# Reshaping a nanobody against a cupin domain protein

The starting design is a 126-residue nanobody that meets its target through all three complementarity-determining regions (CDRs). The target is an (S)-ureidoglycine aminohydrolase cupin domain-containing protein from Actinomycetes. Every structure and binding outcome here is a computational prediction, and none has been measured.

Target sequence: MSELAAGQGVDASDVALQHTAVEDWQRVTGDPTTASAPLGSLGELEIGLWEMSGGTMRDVEADEFFVVLTGAGVIDFDDPGLPPLQIGPGSVVRLADGMHTTWTITDGPLRKLYLT

Starting nanobody: EVQLVESGGGLVQPGGSLRLSCAASGRSLSRYSMAWFRQAPGQEREFVAGITRLLGRILYADSVRGRFTNSRDNSKNTLYLQMNSLRAEDTAVYYCAAGGPHGILGLRSEKLYYYWGQGTLVTVSS

Here is the predicted structure of the unmutated complex.
């Protein structure tokens, strides 16, 4: 499924996602994999699903809100002024363009709905 | 990892056209958002055009909109920039980049791109 048309819906947990290995520079511990699929757009925002298997990866973030649907973990920030953030189902998180993060998924896979 | 190699630069008169190519090896370009950036002598690198990885939405810098066309051919693992109606201010080294953002809002941000080509020089001069 590429995009939801007006009037259509999907259960986010029923969307099949194809995982691939993270980039070599992203891998920290384990062999985490990620998957993404778009659900659609609203103006300039893309709305979609992202999922990460168990393990630890680093990333560089874009401007984004997300809500965690399933799974749990911790986001660490390179910015020493930002404490680690515990996330699980129902967590709503704001990420800013250029943030350097490290994601550790402890109850995986973690699936999030993102707006970016 | 992904290697990106730009080609197609050269010398062209104002009003002329060039087509830049960015060939990728290592992984499929469909895995990434892709962008063209350019840098003129003494200037900061600036965004030219980008395409989002999942939905394929395209953004152009205002200075090139209507003159440049960004496109992707996944079967050749290649990104193209068709440059028409070239002007002297388009003179720059053009870089291809691959990376991170899912949506249009992030395409301009060069810090979100992990892989960069070496650049190809475009000179627009009489």
């Amino acid at each position: 499924m590429s995009e939801l048309a007006a009037g259509q819906g999907v259960d986010a947990s029923d969307v099949a996602l194809q995982h691939t290995a993270v980039e070599d520079w992203q891998r920290v511990t384990g062999d985490p994999t990620t998957a993404s699929a778009p659900l659609g757009s609203l103006g300039e925002l893309e709305i979609g699903l992202w999922e990460m298997s168990g393990g630890t990866m680093r990333d560089v973030e874009a401007d984004e809100f997300f809500v965690v649907l399933t799974g749990a973990g911790v986001i660490d920030f390179d910015d020493p002024g930002l404490p680690p953030l515990q996330i699980g189902p129902g967590s709503v998180v704001r990420l800013a363009d250029g943030m350097h993060t490290t994601w550790t998924i402890t109850d995986g896979p973690l699936r999030k709905l993102y707006l970016t | 990892e992904v290697q990106l190699v730009e080609s197609g630069g050269g010398l062209v008169q104002p009003g002329g056209s060039l087509r830049l190519s960015c060939a990728a090896s290592g992984r499929s370009l469909s895995r990434y958002s892709m962008a063209w950036f350019r840098q003129a002598p003494g200037q900061e690198r600036e965004f030219v055009a980008g395409i989002t990885r999942l939905l394929g939405r395209i953004l152009y810098a205002d200075s090139v909109r209507g003159r440049f066309t960004n496109s992707r051919d996944n079967s050749k693992n290649t990104l193209y920039l068709q440059m028409n109606s070239l002007r002297a201010e388009d003179t720059a080294v053009y870089y291809c980049a691959a990376g991170g953002p899912h949506g249009i809002l992030g395409l301009r941000s060069e810090k979100l791109y992990y892989y960069w080509g070496q650049g190809t020089l475009v000179t627009v001069s009489s």

Residues are numbered sequentially along each chain, without an antibody numbering scheme. The nanobody's Arg27, Arg31 and Tyr32 in CDR1, and Tyr114 and Tyr115 in CDR3, gather around the target's Glu23. Its CDR2 leucines, Leu54 and Leu55, rest on the target's Pro38, while Ser109 and Lys111 in CDR3 hold the target's Asp97.

Each step mutates the parent, meaning the best design so far, and is judged against it. All mutations are in the nanobody.

## Step 1: arginine 57 to glutamate, lysine 111 to threonine, leucine 112 to tyrosine

Where these mutations are made together, predicted affinity falls sharply, and no reliable complex emerges. In the parent, Arg57 in CDR2 hydrogen-bonds to the target's Ser41. In CDR3, Lys111 forms a salt bridge with target Asp97, and Leu112 lies against target Ala62. Removing positive charge and adding negative charge probably suits this acidic surface poorly, although the individual effects cannot be separated. The parent stays.

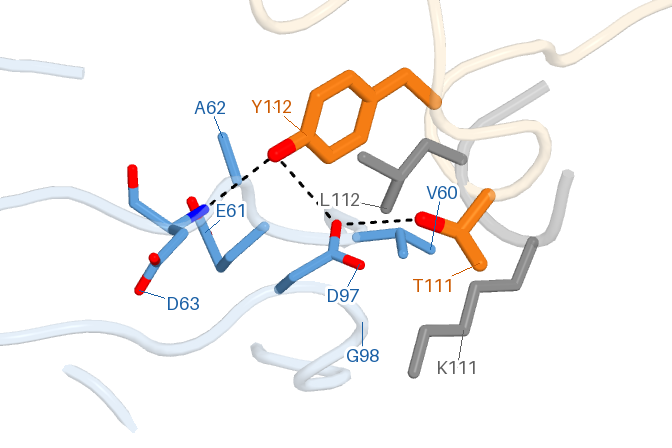
Leucine 112 to tyrosine and lysine 111 to threonine near target Ala62, Asp97 and Gly98, with old side chains gray, new ones orange and target residues blue. These views use one predicted model apiece and draw its polar contacts as dashes; the text goes by what most predictions agree on, which may be fewer bonds.

## Step 2: tyrosine 32 to asparagine

The predicted consequence of this CDR1 mutation is a large loss of binding, with no dependable pose. Tyr32 lies against the target's Glu23 and hydrogen-bonds to it. Asparagine can also donate a hydrogen bond, but it is probably too short to make this one, and it offers no ring for packing. Tyrosine is kept.

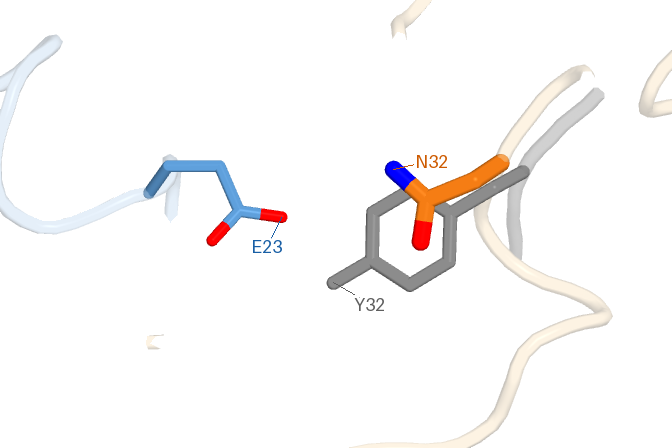
Tyrosine 32 to asparagine beside target Glu23.

## Step 3: leucine 55 to phenylalanine

When phenylalanine enters this CDR2 position, modelled binding declines steeply and the nanobody cannot be placed with confidence. Leu55 fits against the target's Glu3, Pro38 and Glu46. Both side chains are hydrophobic, so shape is the likelier problem: a rigid, flat ring may not fit where leucine does. The mutation is discarded.

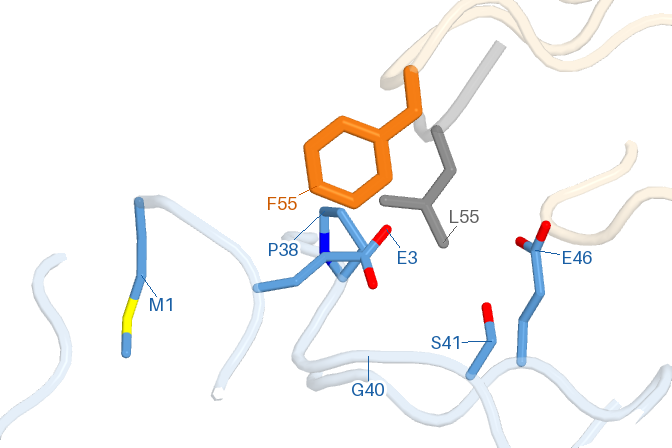
Leucine 55 to phenylalanine among target Glu3, Pro38 and Glu46.

## Step 4: lysine 111 to arginine, leucine 112 to valine

The predicted effect of this CDR3 pair is that binding gets neither stronger nor weaker. Arg111 still touches the target's Gly98, but lacks the lysine's salt bridge and backbone hydrogen bond to target Asp97. The nanobody's Ser109 also loses its bond to that aspartate. Meanwhile, Val112 contacts target Asp97 as well as Ala62, and the nanobody's Arg27 settles against target Glu23. New packing may offset the lost polar contacts. The parent is retained.

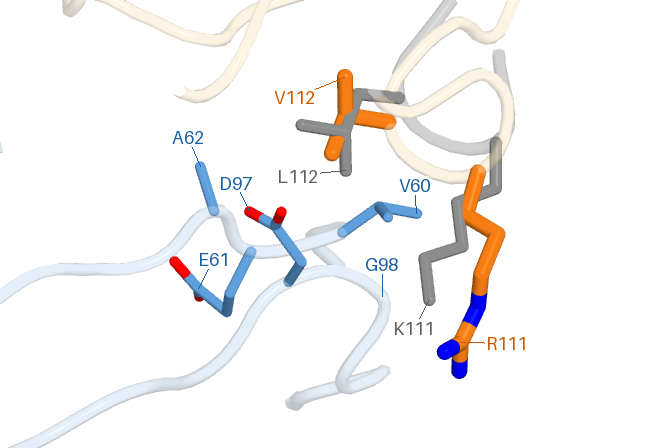
Leucine 112 to valine and lysine 111 to arginine near target Ala62, Asp97 and Gly98.

## Step 5: arginine 31 to glutamine, tyrosine 32 to phenylalanine

This CDR1 double mutant is expected to bind less avidly than the parent. Arg31 hydrogen-bonds to the target's Thr20 and Ala21 backbone and pairs with its Glu23, whereas Gln31 finds no lasting partner. Phe32 still lies against target Glu23 but has no hydroxyl to bond with it. The nanobody's Glu1 also loses its packing against target Asp24. The missing hydroxyl is a plausible cause, though neither mutation is isolated. Both are dropped.

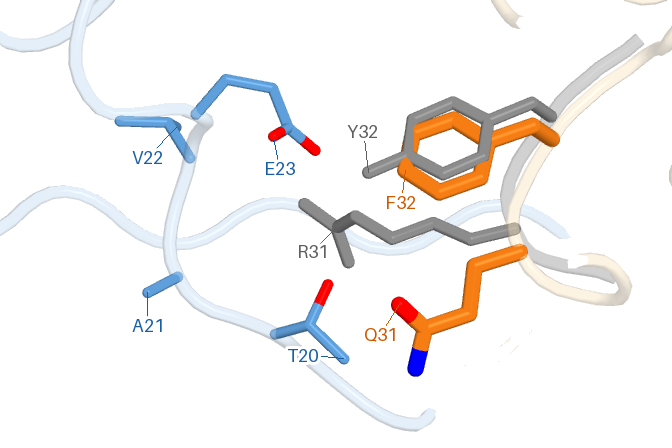
Arginine 31 to glutamine and tyrosine 32 to phenylalanine beside target Thr20, Ala21 and Glu23.

## Step 6: leucine 105 to arginine

Where arginine replaces this CDR3 leucine, predicted affinity is essentially preserved. Arg105 keeps the leucine's contact with the target's Glu44, reaches its Thr116 and forms a salt bridge with its Asp63. The nanobody's Arg57 also pairs with target Glu46. The added contacts bring no clear benefit, perhaps because exposed charges give up favorable interactions with water when they pair. The parent is unchanged.

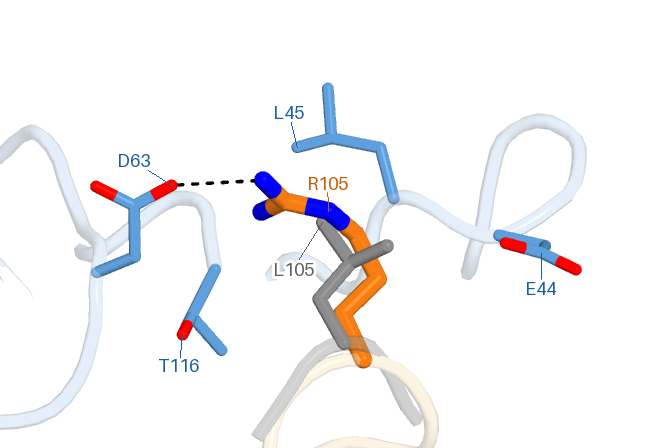
Leucine 105 to arginine near target Glu44, Asp63 and Thr116.

## Step 7: tyrosine 115 to threonine

For complex formation, this mutation means a large predicted loss, leaving no trustworthy pose. Tyr115, at the end of CDR3, presses against the target's Glu23 and hydrogen-bonds to it. Threonine retains a hydroxyl but holds it close to the backbone, presumably out of the carboxylate's reach. Tyrosine remains.

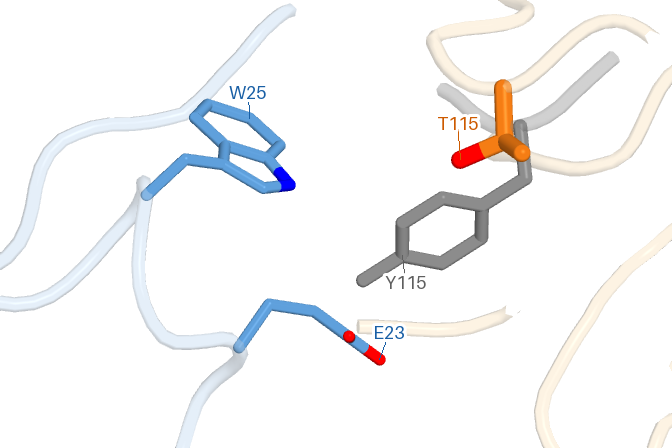
Tyrosine 115 to threonine near target Glu23 and Trp25.

## Step 8: arginine 27 to isoleucine, leucine 54 to threonine, leucine 55 to isoleucine

When these mutations enter the parent, computed binding drops steeply and no convincing complex forms. Isoleucine cannot reproduce the salt bridge from Arg27 to the target's Glu23. In CDR2, both leucines that cover the target's Pro38 give way to side chains that branch nearer the backbone. Lost charge or altered shape could be responsible, and the set is rejected.

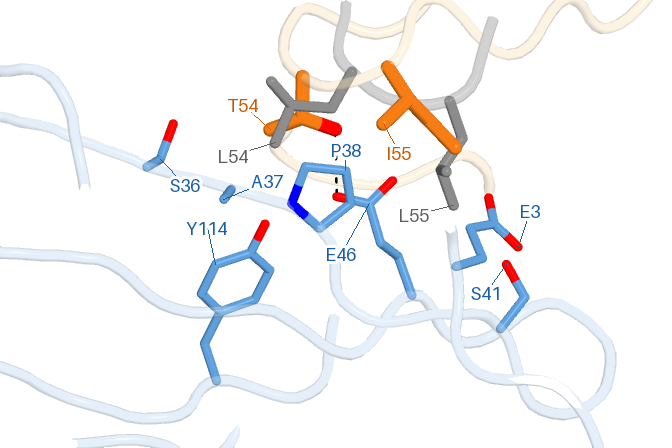
Leucine 55 to isoleucine and leucine 54 to threonine near target Ala37, Pro38 and Glu46.

## Step 9: arginine 27 to asparagine, leucine 54 to tyrosine, tyrosine 114 to lysine

The predicted effect of this combination is much weaker binding, and its pose is uncertain. It removes Arg27's charge beside target Glu23, adds bulk where Leu54 meets target Ala37 and Pro38, and takes away the ring that rests on target Glu23 and Trp25. Any of these could hurt, and the new lysine's charge apparently does not compensate. The parent stands.

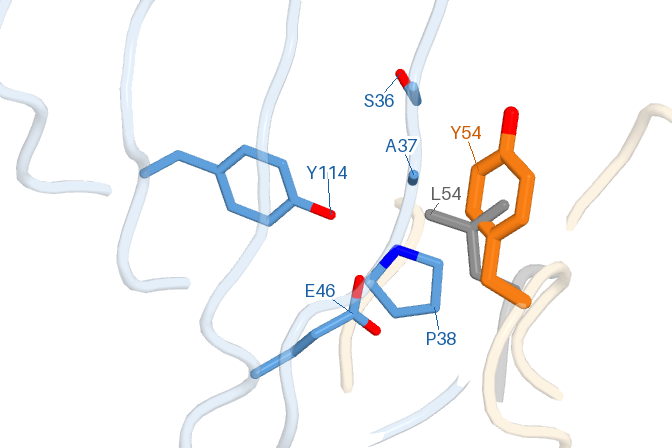
Leucine 54 to tyrosine, laid onto the earlier design's pose, near target Ser36, Ala37 and Pro38.

## Step 10: leucine 112 to glutamate

This mutant is expected to bind far less avidly than the parent, and it has no reliable pose. Leu112 touches the target's Ala62, which lies between Glu61 and Asp63, with Asp97 nearby. A carboxylate here probably trades hydrophobic contact for repulsion. Valine, accommodated in step 4, carries no such charge. Leucine is kept.

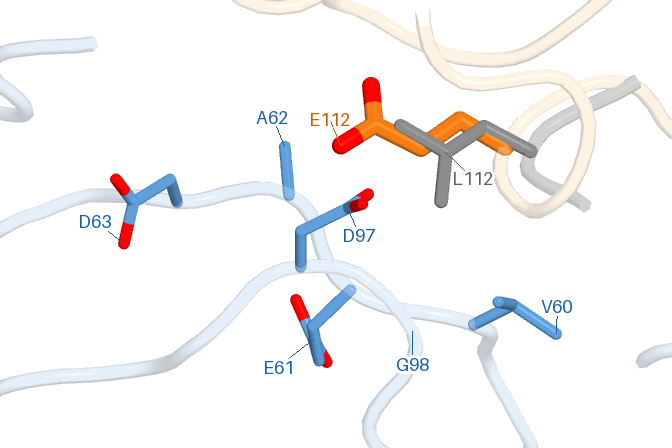
Leucine 112 to glutamate among target Glu61, Ala62, Asp63 and Asp97.

## Step 11: tyrosine 115 to leucine

Where leucine takes this position, predicted affinity falls. The complex still forms, but Leu115 keeps neither the tyrosine's hydrogen bond nor its packing against target Glu23. The nanobody's Glu1 also shifts away from target Glu23 and Asp24. Together with step 7, this suggests that neither a short hydroxyl-bearing side chain nor hydrophobic bulk can stand in for tyrosine. The mutation is set aside.

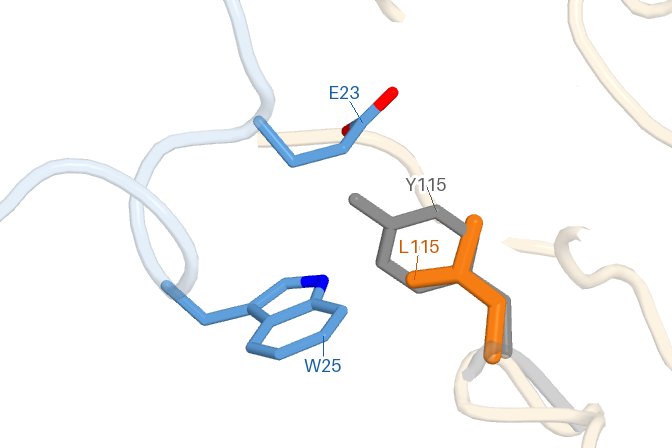
Tyrosine 115 to leucine near target Glu23 and Trp25.

## Step 12: histidine 102 to methionine, leucine 112 to glutamate

The computed consequence of this CDR3 pair is a large loss of binding, without a credible pose. His102 hydrogen-bonds to the target's Ser36 and rests against the target's own Tyr114, and methionine is poorly equipped for that bond. However, glutamate in place of Leu112 is already enough to disrupt the modelled complex in step 10, so little can be inferred about methionine. Neither is adopted.

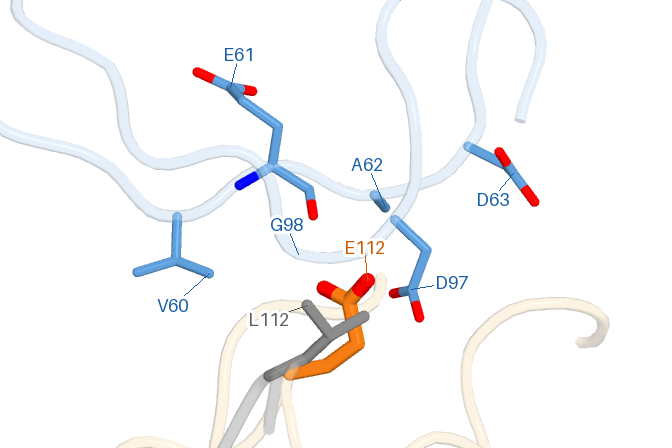
Leucine 112 to glutamate near target Ala62, Asp63 and Asp97.

## Step 13: tyrosine 114 to aspartate

When aspartate is introduced here, predicted binding declines severely and no pose can be trusted. The nanobody's Tyr114 lies against target Glu23 and Trp25, the latter in a short helix. Aspartate removes the aromatic surface and brings negative charge toward target Glu23 and Asp59, both plausible penalties. The parent carries on.

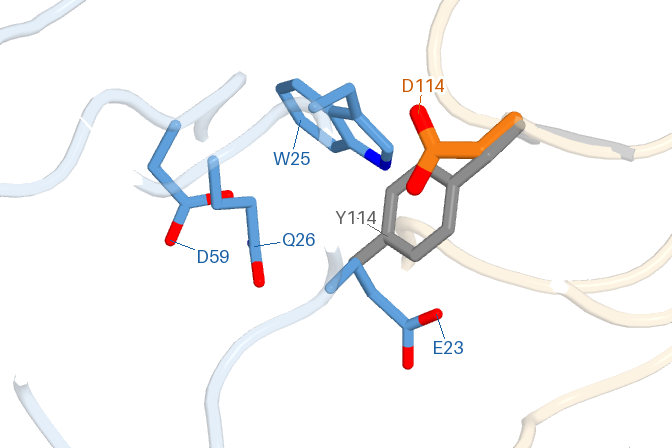
Tyrosine 114 to aspartate, laid onto the earlier design's pose, near target Glu23, Trp25 and Asp59.

## Step 14: arginine 27 to glutamate, arginine 53 to glutamine, tyrosine 115 to serine

The expected effect of these mutations is far weaker binding, with no well-defined complex. Glu27 puts a like charge in place of a salt-bridge partner for target Glu23, and Ser115 removes a tyrosine bonded to the same residue. Arg53 in CDR2 only grazes target Ser36. Steps 7 and 11 suggest that losing Tyr115 could explain much of the result. The set is discarded.

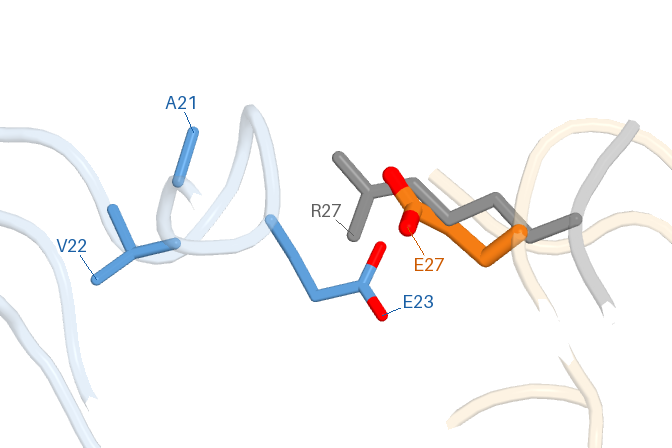
Arginine 27 to glutamate beside target Ala21, Val22 and Glu23.

## Step 15: lysine 111 to arginine, tyrosine 114 to tryptophan

This double mutant is expected to bind more avidly than the parent. Unlike in step 4, Arg111 preserves the lysine's salt bridge and backbone hydrogen bond to target Asp97, along with its packing there and at Gly98. Trp114 covers target Glu23 and Trp25 as the tyrosine does. The partners are unchanged, so they do not explain the gain. The larger indole ring may fit more fully, but neither mutation is tested alone. This design becomes the parent.

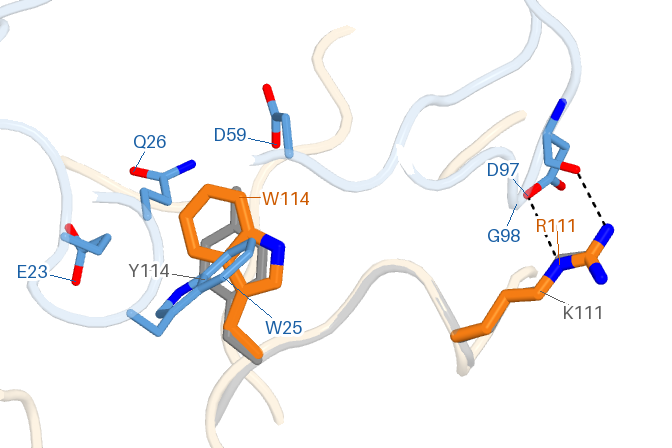
Lysine 111 to arginine and tyrosine 114 to tryptophan near target Glu23, Trp25, Asp97 and Gly98.

## Step 16: leucine 54 to serine

Where serine replaces this CDR2 leucine, predicted affinity climbs. In the current parent, Leu54 touches the target's Ser36, Ala37 and Pro38, whereas Ser54 touches only Pro38. Elsewhere, the nanobody's Arg27 gains a hydrogen bond to the backbone of target Ala21, and its Arg57 loses one to the backbone of target Glu44. A smaller side chain may let the nanobody settle more comfortably. Serine is carried forward.

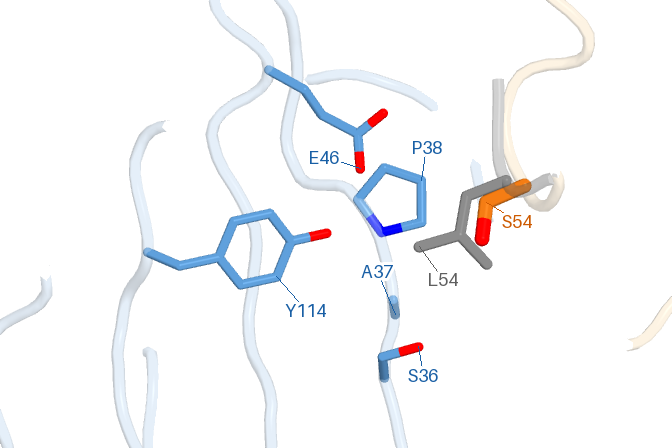
Leucine 54 to serine beside target Ser36, Ala37 and Pro38.

## Step 17: arginine 31 to glutamate, proline 101 to phenylalanine, leucine 105 to arginine

For complex formation, this combination brings a predicted gain. Arg105 extends the leucine's contact with target Glu44 to Leu45 and Thr116, and forms a salt bridge with target Asp63. Phe101 in CDR3 just brushes target Ala62, where proline has no steady partner. The nanobody's His102 regains its hydrogen bond to target Ser36, and its Gly103 backbone bonds to target Glu46.

Against this, Glu31 gives up the arginine's bonds to target Thr20 and Glu23 and puts a like charge near the latter. The nanobody's Glu1 also loses a bond to the backbone of target Asp24. A better-seated CDR3 may outweigh these costs, but Arg105 alone makes little difference in step 6, so no single mutation earns the credit. All three pass into the new parent.

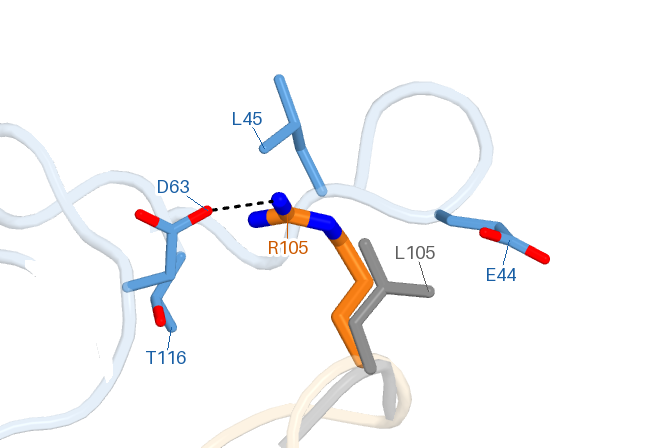
Leucine 105 to arginine among target Glu44, Leu45, Asp63 and Thr116.

## Step 18: serine 54 to tyrosine, leucine 55 to isoleucine, tyrosine 115 to leucine

When these mutations enter the parent, modelled binding declines sharply. Tyr54 touches only target Pro38, just as serine does. Ile55 keeps target Glu3 and Pro38 but loses Glu46. Leu115 again fails to engage target Glu23, and the nanobody's Glu31 no longer sits close to that residue. Step 11 implicates Leu115, and the CDR2 mutations may add to the cost. The parent is retained.

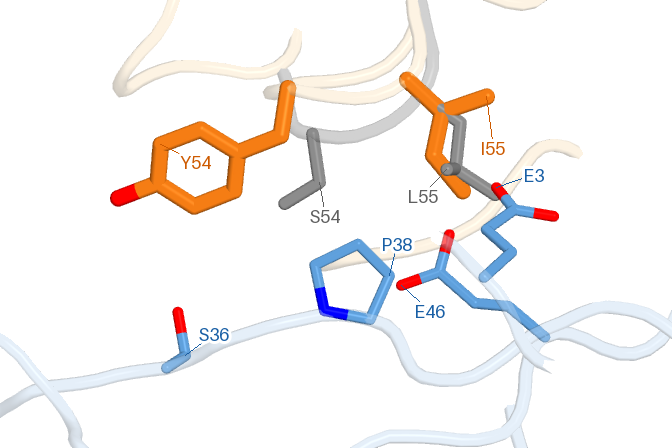
Leucine 55 to isoleucine and serine 54 to tyrosine near target Glu3, Pro38 and Glu46.

## The resulting design

The best design comes from step 17. It carries Glu31, Ser54, Phe101, Arg105, Arg111 and Trp114, has a confidently modelled interface, and is predicted to bind far better than the starting nanobody.

Final sequence: EVQLVESGGGLVQPGGSLRLSCAASGRSLSEYSMAWFRQAPGQEREFVAGITRSLGRILYADSVRGRFTNSRDNSKNTLYLQMNSLRAEDTAVYYCAAGGFHGIRGLRSERLYWYWGQGTLVTVSS

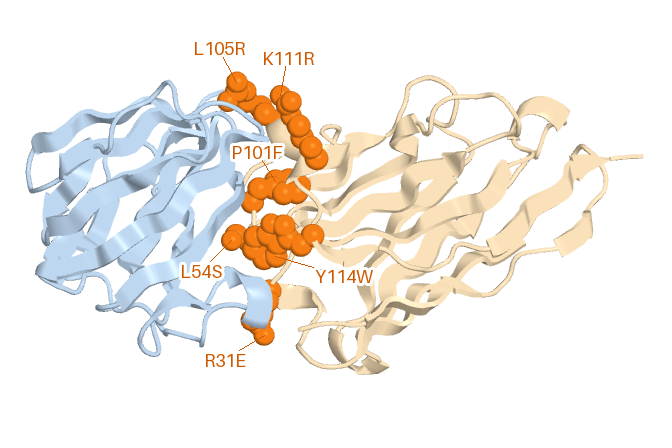
The whole final complex, with the target pale blue, the nanobody pale orange and side chains that differ from the start as orange spheres.

## What this target wants from a binder

The predictions favor a binder that surrounds the target's Glu23. That means tyrosines at nanobody positions 32 and 115, each supplying a ring and a far-reaching hydroxyl, and a large aromatic at 114 against the target's Trp25. Arg27 seems worth keeping, although it is only ever replaced alongside other mutations. Arg31 can be spared in at least one combination, despite its many contacts.

Around the target's Pro38, the models favor a small serine at nanobody position 54 and leucine at 55. In CDR3, they favor lysine or arginine at 111 facing target Asp97, and an aliphatic side chain at 112 against target Ala62. Arginine at 105 can reach target Asp63, but shows no predicted benefit alone.

The mutations to avoid are those that strip the tyrosines from nanobody positions 32 and 115, put phenylalanine at 55, or place an acidic side chain at 112 or 114. Although the target surface is acidic, predicted binding appears to depend as much on side-chain shape and reach as on charge.